# Side-chain changes in an antibody Fv against a core-binding domain protein

The target is a core-binding (CB) domain-containing protein from Actinomycetes.

Target sequence: MSRDDVAAAQGALLRAVLAGADVPPGFDPEVVRVEAAALLGKRRRIVRDIDPETADALGDRFAELFAEYARGNPRRSGSRFREDAAAFAEWAVEHGHLPRARRRWWRKER

The site runs along a helical stretch from D56 to R71, interrupted by a turn at G59 and D60, and takes in the loop from G96 to R102.

Starting Fv: VH: QVQLQESGPGLVAPSQSLSITCTVSGFSLSSSWINWVRQPPGKGLEWLGMIYSSGTASYNSALKSRLSISKDNSKSQVFLKMNSLHTDDTARYYCAREKSTSFFYWGQGTTLTVSS VL: DIVLTQSPASLSASVGETVTITCRASGNIRNNLAWYQQKQGKSPQLLVYYASYLVDGVPSRFSGSGSGTQYSLKINSLQPDDFGSYYCQHHYKSPYTFGGGTKLEIK

Co-folded model of the target and the binder:
């Protein structure tokens, strides 16, 4: 396997784990799935901690909605979790899961 | 215009299986959540389950062993399947589109009668 | 499972009266409560979501309130079109159960 093949496989693996892309050849799909779920779970818990009011408004739907958001919005290198929480809340409003005008506790980004 | 329409067999014998189709228009199932609700004659509403935009389903725990919800995004159809029918499953069955966690759009429902 | 208890189960009232229907949850549902109206032979129609948000087109004489485990639907100045059945529903934690309903009848 050439250096270019290794680099391509590593990139494909990162996309599978972080963004839900297809599992590259030579990797166990179950292991990748477990790692992706763990990273998603950590990201979700942090966003809930930063913005508990949005999470509470969504109830137990929060986990599935966050997974949907995360698939289209992978974490960027150097991005802050506060920005991630704000992006999720706006995504939920844009996709019709939250009302725009009546968020009881939240305020514009400070 | 958002529309949902249920279609099913109308009359089914006990112990058989039910399949009801919810056909939707005016929105995309790939970005929408669909809930199933039933109402026995003269009684209240019972939530059966739902399907997320992802295709993941969630079920009322009392019915989970008999119930399956699936969809075909390209056909704009959601399917409710229920096994081992009893006469107590006689009801009007609705599908509803969820928005802001509540059921903003309902189909008109389809009646299922479970009778020998 | 979170249980919703509606009261009263039935209610007789005259046009022009004000009525209040209550919905009590067995656990905190964080305002994840909806109210539906159902007229005889028709599908349910959403009136209120997130405890207090009125659906566009619903008359302003309807209002929802409450928090935690206790919620209410108030109908001011009843009109003939308001008679029917009313259901609360929560969406906080599956299963997303309905209340038992309140039948609002003309006196």
């Amino acid at each position: 396997m050439s250096r270019d093949d290794v680099a391509a496989a590593q990139g494909a693996l990162l996309r599978a784990v972080l963004a839900g892309a297809d599992v590259p050849p030579g990797f166990d799909p179950e292991v990748v799935r477990v790692e992706a779920a763990a990273l998603l779970g950590k990201r979700r818990r942090i966003v809930r901690d930063i913005d508990p009011e949005t999470a509470d408004a969504l109830g137990d739907r929060f986990a599935e909605l966050f997974a949907e958001y995360a698939r289209g919005n992978p974490r960027r290198s150097g991005s802050r979790f506060r920005e991630d929480a704000a992006a999720f809340a706006e995504w939920a409003v844009e996709h019709g899961h939250l009302p725009r005008a009546r968020r009881r506790w939240w305020r514009k980004e400070r | 215009q958002v529309q949902l329409q249920e279609s099913g067999p109308g009359l089914v014998a006990p112990s058989q299986s039910l399949s009801i189709t919810c056909t939707v228009s005016g929105f995309s199932l790939s970005s929408s959540w669909i809930n199933w609700v039933r109402q026995p004659p003269g009684k209240g509403l019972e939530w059966l389950g739902m399907i997320y935009s992802s295709g993941t389903a969630s079920y009322n725990s009392a019915l989970k062993s008999r119930l399956s919800i699936s969809k075909d995004n390209s056909k704009s159809q959601v399917f409710l399947k229920m096994n081992s029918l009893h006469t107590d499953d006689t009801a009007r069955y609705y599908c509803a589109r969820e928005k802001s966690t509540s059921f903003f759009y309902w189909g008109q429902g389809t009646t299922l009668t479970v009778s020998s | 499972d979170i249980v919703l208890t509606q009261s009263p189960a039935s209610l007789s009232a005259s046009v022009g009266e004000t009525v209040t229907i209550t919905c009590r949850a067995s656990g905190n549902i964080r305002n994840n409560l909806a109210w539906y109206q159902q007229k005889q032979g028709k599908s349910p129609q959403l009136l209120v979501y997130y405890a207090s948000y009125l659906v566009d087109g619903v008359p302003s004489r309807f209002s929802g309130s409450g928090s935690g485990t206790q919620y209410s639907l108030k109908i001011n100045s009843l009109q003939p079109d308001d008679f029917g059945s009313y259901y609360c529903q929560h969406h906080y934690k599956s299963p997303y159960t309905f209340g038992g309903g309140t039948k609002l009848e003309i006196k």

H: and L: mark the heavy and light chains, each numbered sequentially, and unprefixed residues belong to the target. Every structure, and every call on whether binding rises, falls or holds, comes from computation rather than measurement. Each step modifies the working design, the best so far.

Step 1. The H:S54L variant's predicted affinity stays about level with the starting design's. In CDR-H2, the serine hydrogen-bonds to E64, whereas leucine leans against E68. Trading a polar contact for a nonpolar one appears to be an even exchange, and the serine stays.

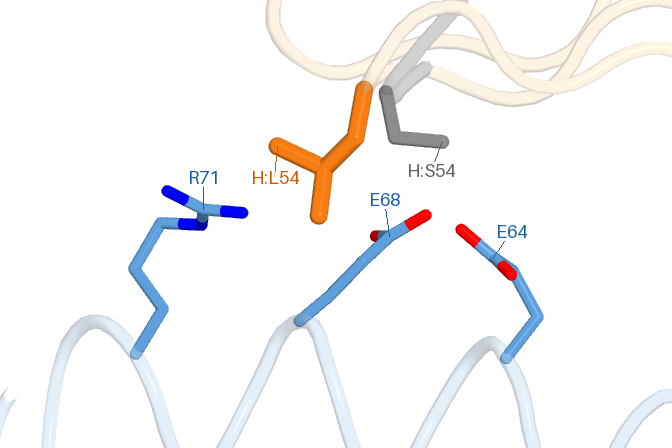
H:S54L near E64, E68 and R71, with the old side chain gray, the new one orange and target residues blue. In every panel, a dashed line is a polar contact in that particular model; only those that persist from model to model count as bonds in the text.

Step 2. Predicted binding after H:S53N+H:S54W+L:N32S is far worse than the working design's. The original residues hydrogen-bond to E68, E64 and the D56 backbone, respectively. The variant cannot be placed reliably on the target, so its contacts are unknown and no single change can be blamed.

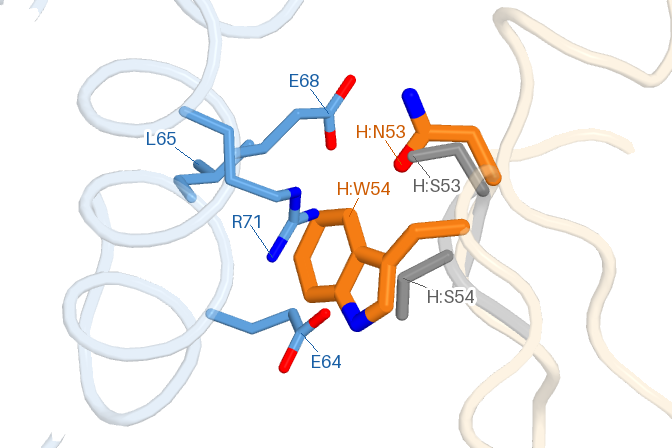
H:S53N and H:S54W overlaid on the earlier pose, near E64, L65 and E68.

Step 3. Computationally, H:W33E+H:T56N+L:Y49K binds far less favorably than the working design, again with no dependable pose. H:W33 in CDR-H1 covers R61, L65 and H97, H:T56 grazes E64, and framework L:Y49 rests on P99. Replacing aromatic rings with charges beside partly nonpolar surface is a plausible cause.

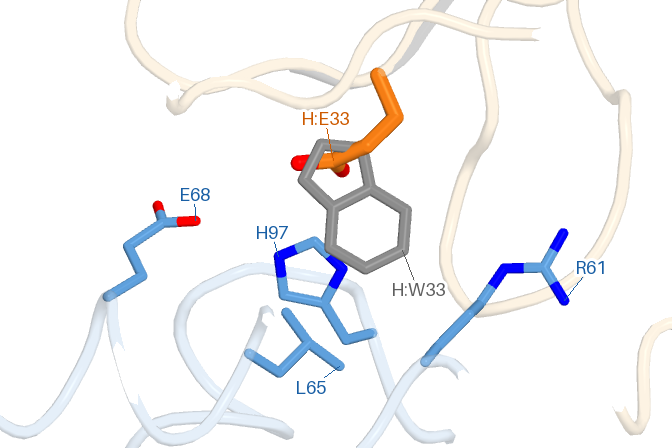
H:W33E overlaid on the earlier pose, near R61, L65 and H97.

Step 4. The affinity of H:T101L+L:H91T+L:Y92R probably rises above the working design's. In CDR-H3, a marginally engaged threonine gives way to a leucine that meets L58. In CDR-L3, L:R92 keeps the tyrosine's contacts with G59 and the D60 backbone, and adds a salt bridge and a hydrogen bond to D56. L:T91 only brushes R61, which the histidine hydrogen-bonded through its backbone. Hydrophobic fit and charge pairing may both help, and all three changes carry forward.

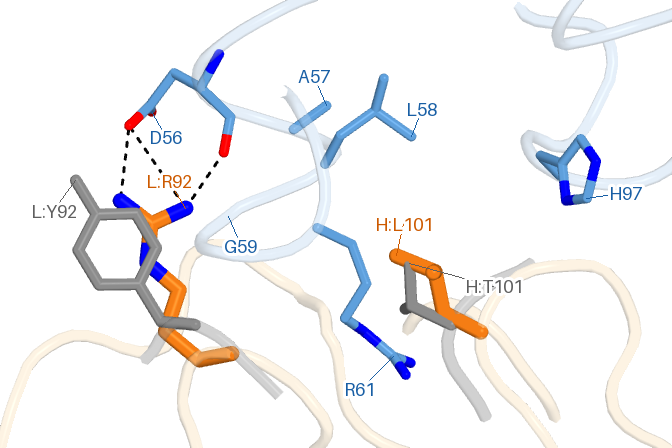
L:Y92R and H:T101L with D56, L58, G59 and R61.

Step 5. Binding after L:R30Y is predicted to be better than the working design's. This CDR-L1 position gives up its salt bridge to D56, but the ring still lies against that residue, and H:L101 gains contact with A57 and L98. With L:R92 already pairing with D56, a second arginine may be worth less than a broad ring. The tyrosine is kept.

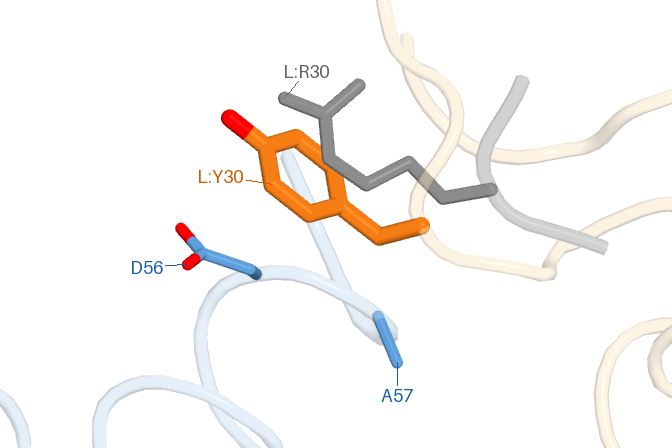
L:R30Y beside D56 and A57.

Step 6. Computationally, H:E98S+H:K99N+L:S94Y binds far worse than the working design. H:N99 hydrogen-bonds to the G96 backbone, and L:Y94 adds side-chain contact with D60. However, the salt bridge from H:E98 to R61 disappears, H:S100 loses its backbone bond to G96, and H:L101 leaves A57 and L58. The lost charge pair is a likely contributor, though it is not isolated here.

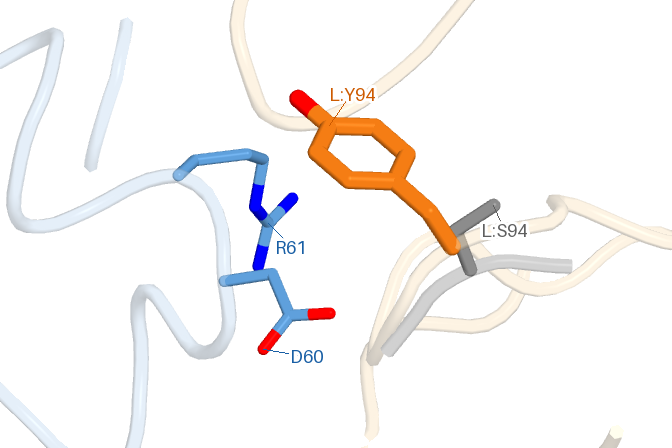
L:S94Y beside D60 and R61.

Step 7. The L:Y30L variant's affinity probably sinks below the working design's. Leucine still touches D56, but L:R92 fits less closely against that residue, and both L:N32 and H:L101 lose their hold on A57. Hydrophobicity alone seems insufficient, and the tyrosine ring may help seat its neighbors.

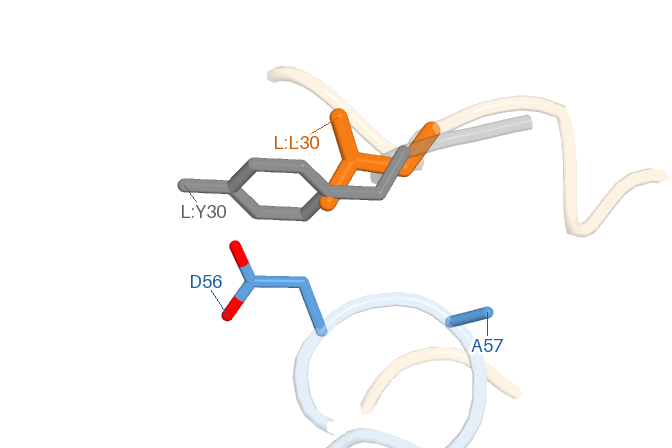
L:Y30L beside D56 and A57.

Step 8. Predicted binding after H:E98K is far worse than the working design's, and the complex has no trustworthy arrangement. The glutamate in CDR-H3 pairs with R61, so lysine would replace an attraction with a repulsion. This lone change supports the importance of the acid.

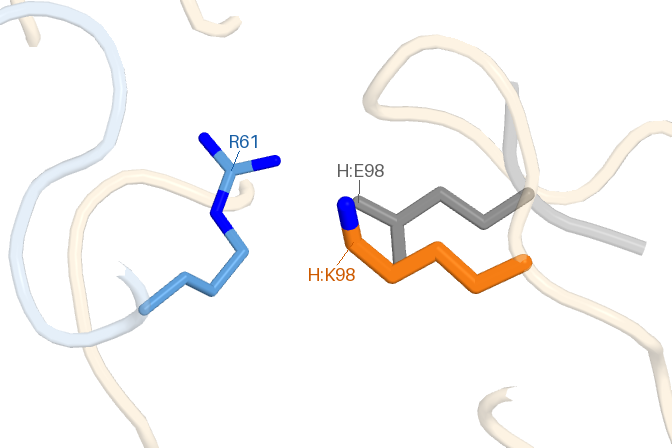
H:E98K next to R61.

Step 9. Computationally, H:L101F+L:Y30T+L:N31Y binds less favorably than the working design. H:F101 keeps L58 but exchanges A57 and L98 for R61 and L65. L:T30 only skims D56, while L:Y31 reaches W105 from a previously idle position. That extra reach apparently fails to offset the losses, which include the backbone bond from H:S100 to G96.

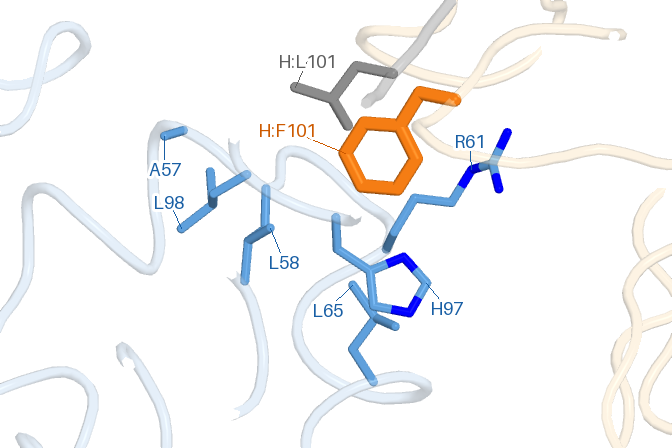
H:L101F among A57, L58, R61, L65 and L98.

Step 10. The H:L101I variant's affinity probably falls far below the working design's. Leucine nestles among A57, L58 and L98, while isoleucine contacts R61 instead. The two are equal in size and similarly hydrophobic, which points to shape: branching nearer the backbone, as the original threonine also does, may keep the side chain from reaching L58 properly.

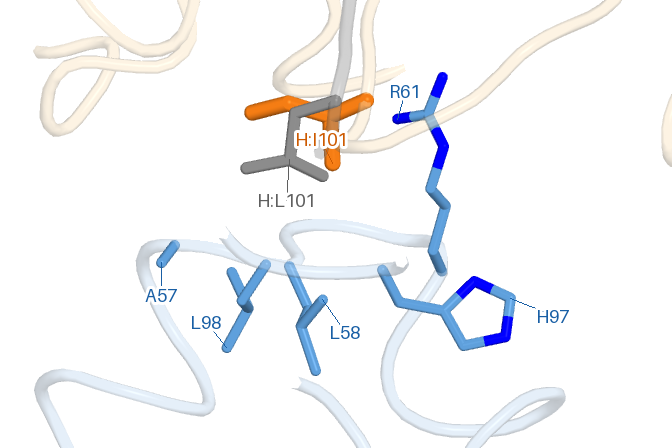
H:L101I among A57, L58, R61 and L98.

Step 11. Binding after H:Y52F+L:Y50N+L:S94R is modelled as far worse than the working design's. H:F52 preserves the contacts with R61 and E64, and L:R94 adds a salt bridge to D60. In CDR-L2, though, L:N50 retains only P99 where the tyrosine also covered A57, and H:L101 slips off A57 and L98. Thinner cover over this nonpolar patch may outweigh the new charge pair.

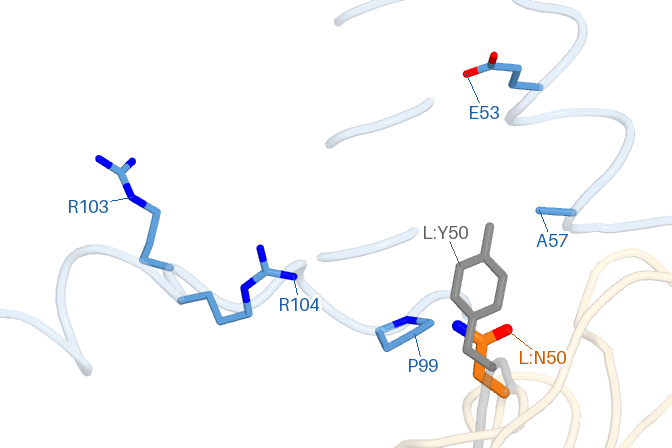
L:Y50N near A57 and P99.

Step 12. Computationally, H:S53K+H:E98G+H:L101R binds far less favorably than the working design, and its position on the target is uncertain. The changes remove the serine that bonds to E68, the acid that pairs with R61 and the leucine that meets L58. An arginine at H:101 would also bring positive charge near R61 and a hydrophobic patch, so several causes are possible.

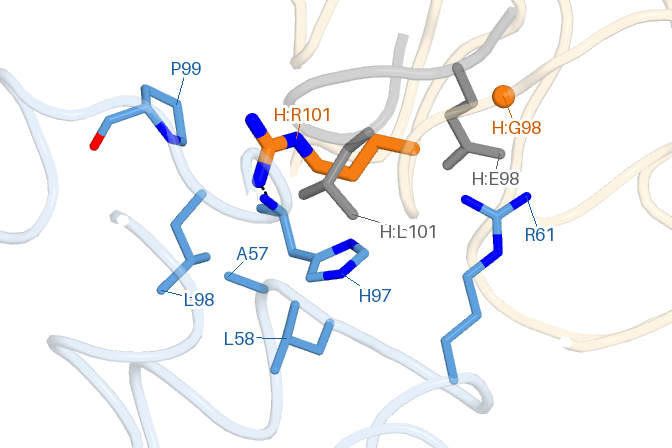
H:L101R and H:E98G overlaid on the earlier pose, near L58, R61 and L98.

Step 13. The H:S100F variant's affinity probably stays level with the working design's. Both residues bond backbone to backbone with G96 and touch L98 and P99. The ring adds contact with G96, while H:L101 loses A57. This position seems to work mainly through its main chain, and the serine stays.

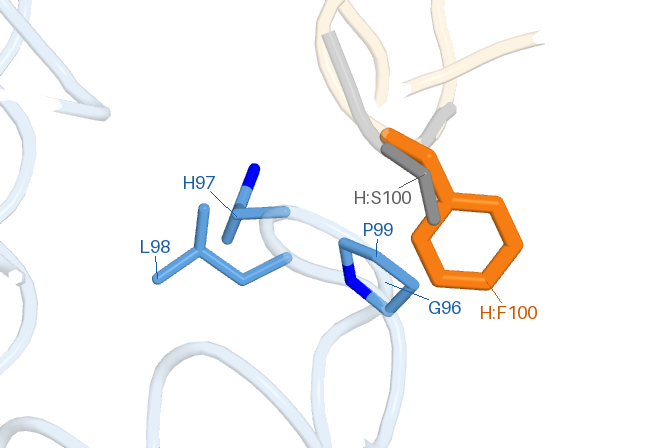
H:S100F along G96, L98 and P99.

Step 14. Predicted binding after L:N32V is on par with the working design's. In CDR-L1, the asparagine's hydrogen bond to the A57 backbone becomes a nonpolar contact with the same residue, so the bond looks replaceable. H:L101 also shifts from A57 and L58 to R61, and the contacts do not explain why that is tolerated here. The asparagine remains.

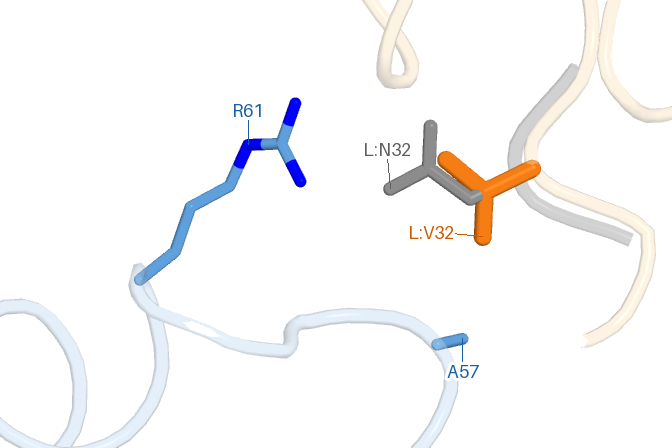
L:N32V near A57 and R61.

Step 15. Computationally, L:N32W binds far worse than the working design. Tryptophan keeps the hydrogen bond to A57 and spreads over A57, L98 and P99. Meanwhile H:L101 loses A57 and L98, and L:Y50 loses A57. The large ring appears to crowd its neighbors off surface they already cover.

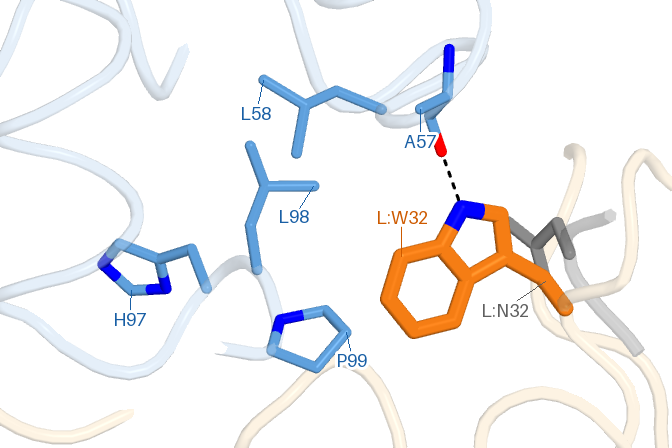
L:N32W near A57, L98 and P99.

Step 16. The H:W33L variant's affinity probably rises above the working design's. Leucine keeps only H97, releasing R61 and L65. H:L101 now reaches R61, H:Y52 takes up L65, and H:T56 hydrogen-bonds to E64. A smaller hydrophobic residue may let the surrounding loops settle closer, and the change is kept.

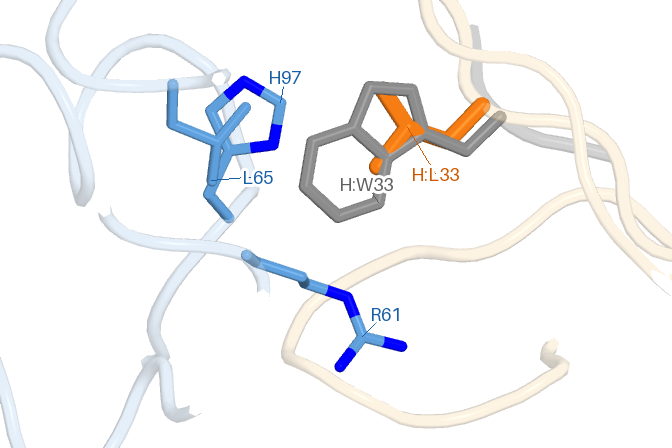
H:W33L near R61, L65 and H97.

The best design overall is that of step 16, carrying H:W33L+H:T101L+L:R30Y+L:H91T+L:Y92R. Its modelled interface is confident, and it is predicted to bind far better than the starting Fv.

Final Fv: VH: QVQLQESGPGLVAPSQSLSITCTVSGFSLSSSLINWVRQPPGKGLEWLGMIYSSGTASYNSALKSRLSISKDNSKSQVFLKMNSLHTDDTARYYCAREKSLSFFYWGQGTTLTVSS VL: DIVLTQSPASLSASVGETVTITCRASGNIYNNLAWYQQKQGKSPQLLVYYASYLVDGVPSRFSGSGSGTQYSLKINSLQPDDFGSYYCQHTRKSPYTFGGGTKLEIK

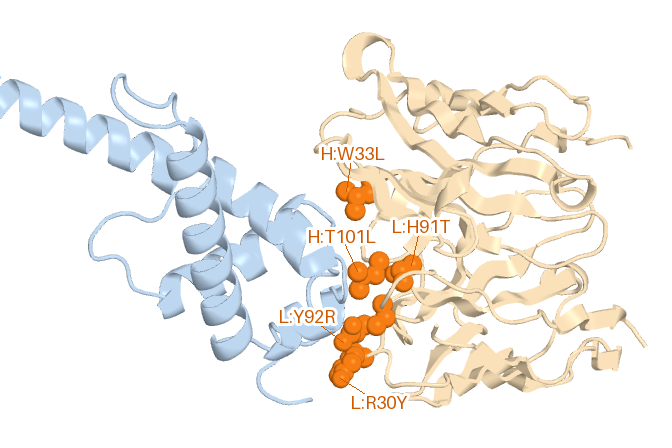
The final complex, with the target pale blue, the binder pale orange and side chains that differ from the start as orange spheres.

The predictions favor a binder that pairs the target's charges and fits its nonpolar patch without crowding. R61 calls for an acid at H:98. D56 is served by tyrosine at L:30 and arginine at L:92, although the arginine was never tested alone. Leucine is preferred at H:101, against L58 and L98, and over tryptophan at H:33, against H97.

Around this core, the favored design has tyrosines at L:49, L:50 and L:53 over P99, and at H:52 over R61, E64 and L65. H:S54 and H:T56 hydrogen-bond to E64, while CDR-L3 holds D60 and R61. H:54 tolerates leucine, H:100 phenylalanine and L:32 valine, without predicted gain.

The predictions argue against removing or reversing the H:98 charge, isoleucine at H:101, leucine at L:30 and a bulky ring at L:32. They also discourage adding contacts that displace a well-seated neighbor.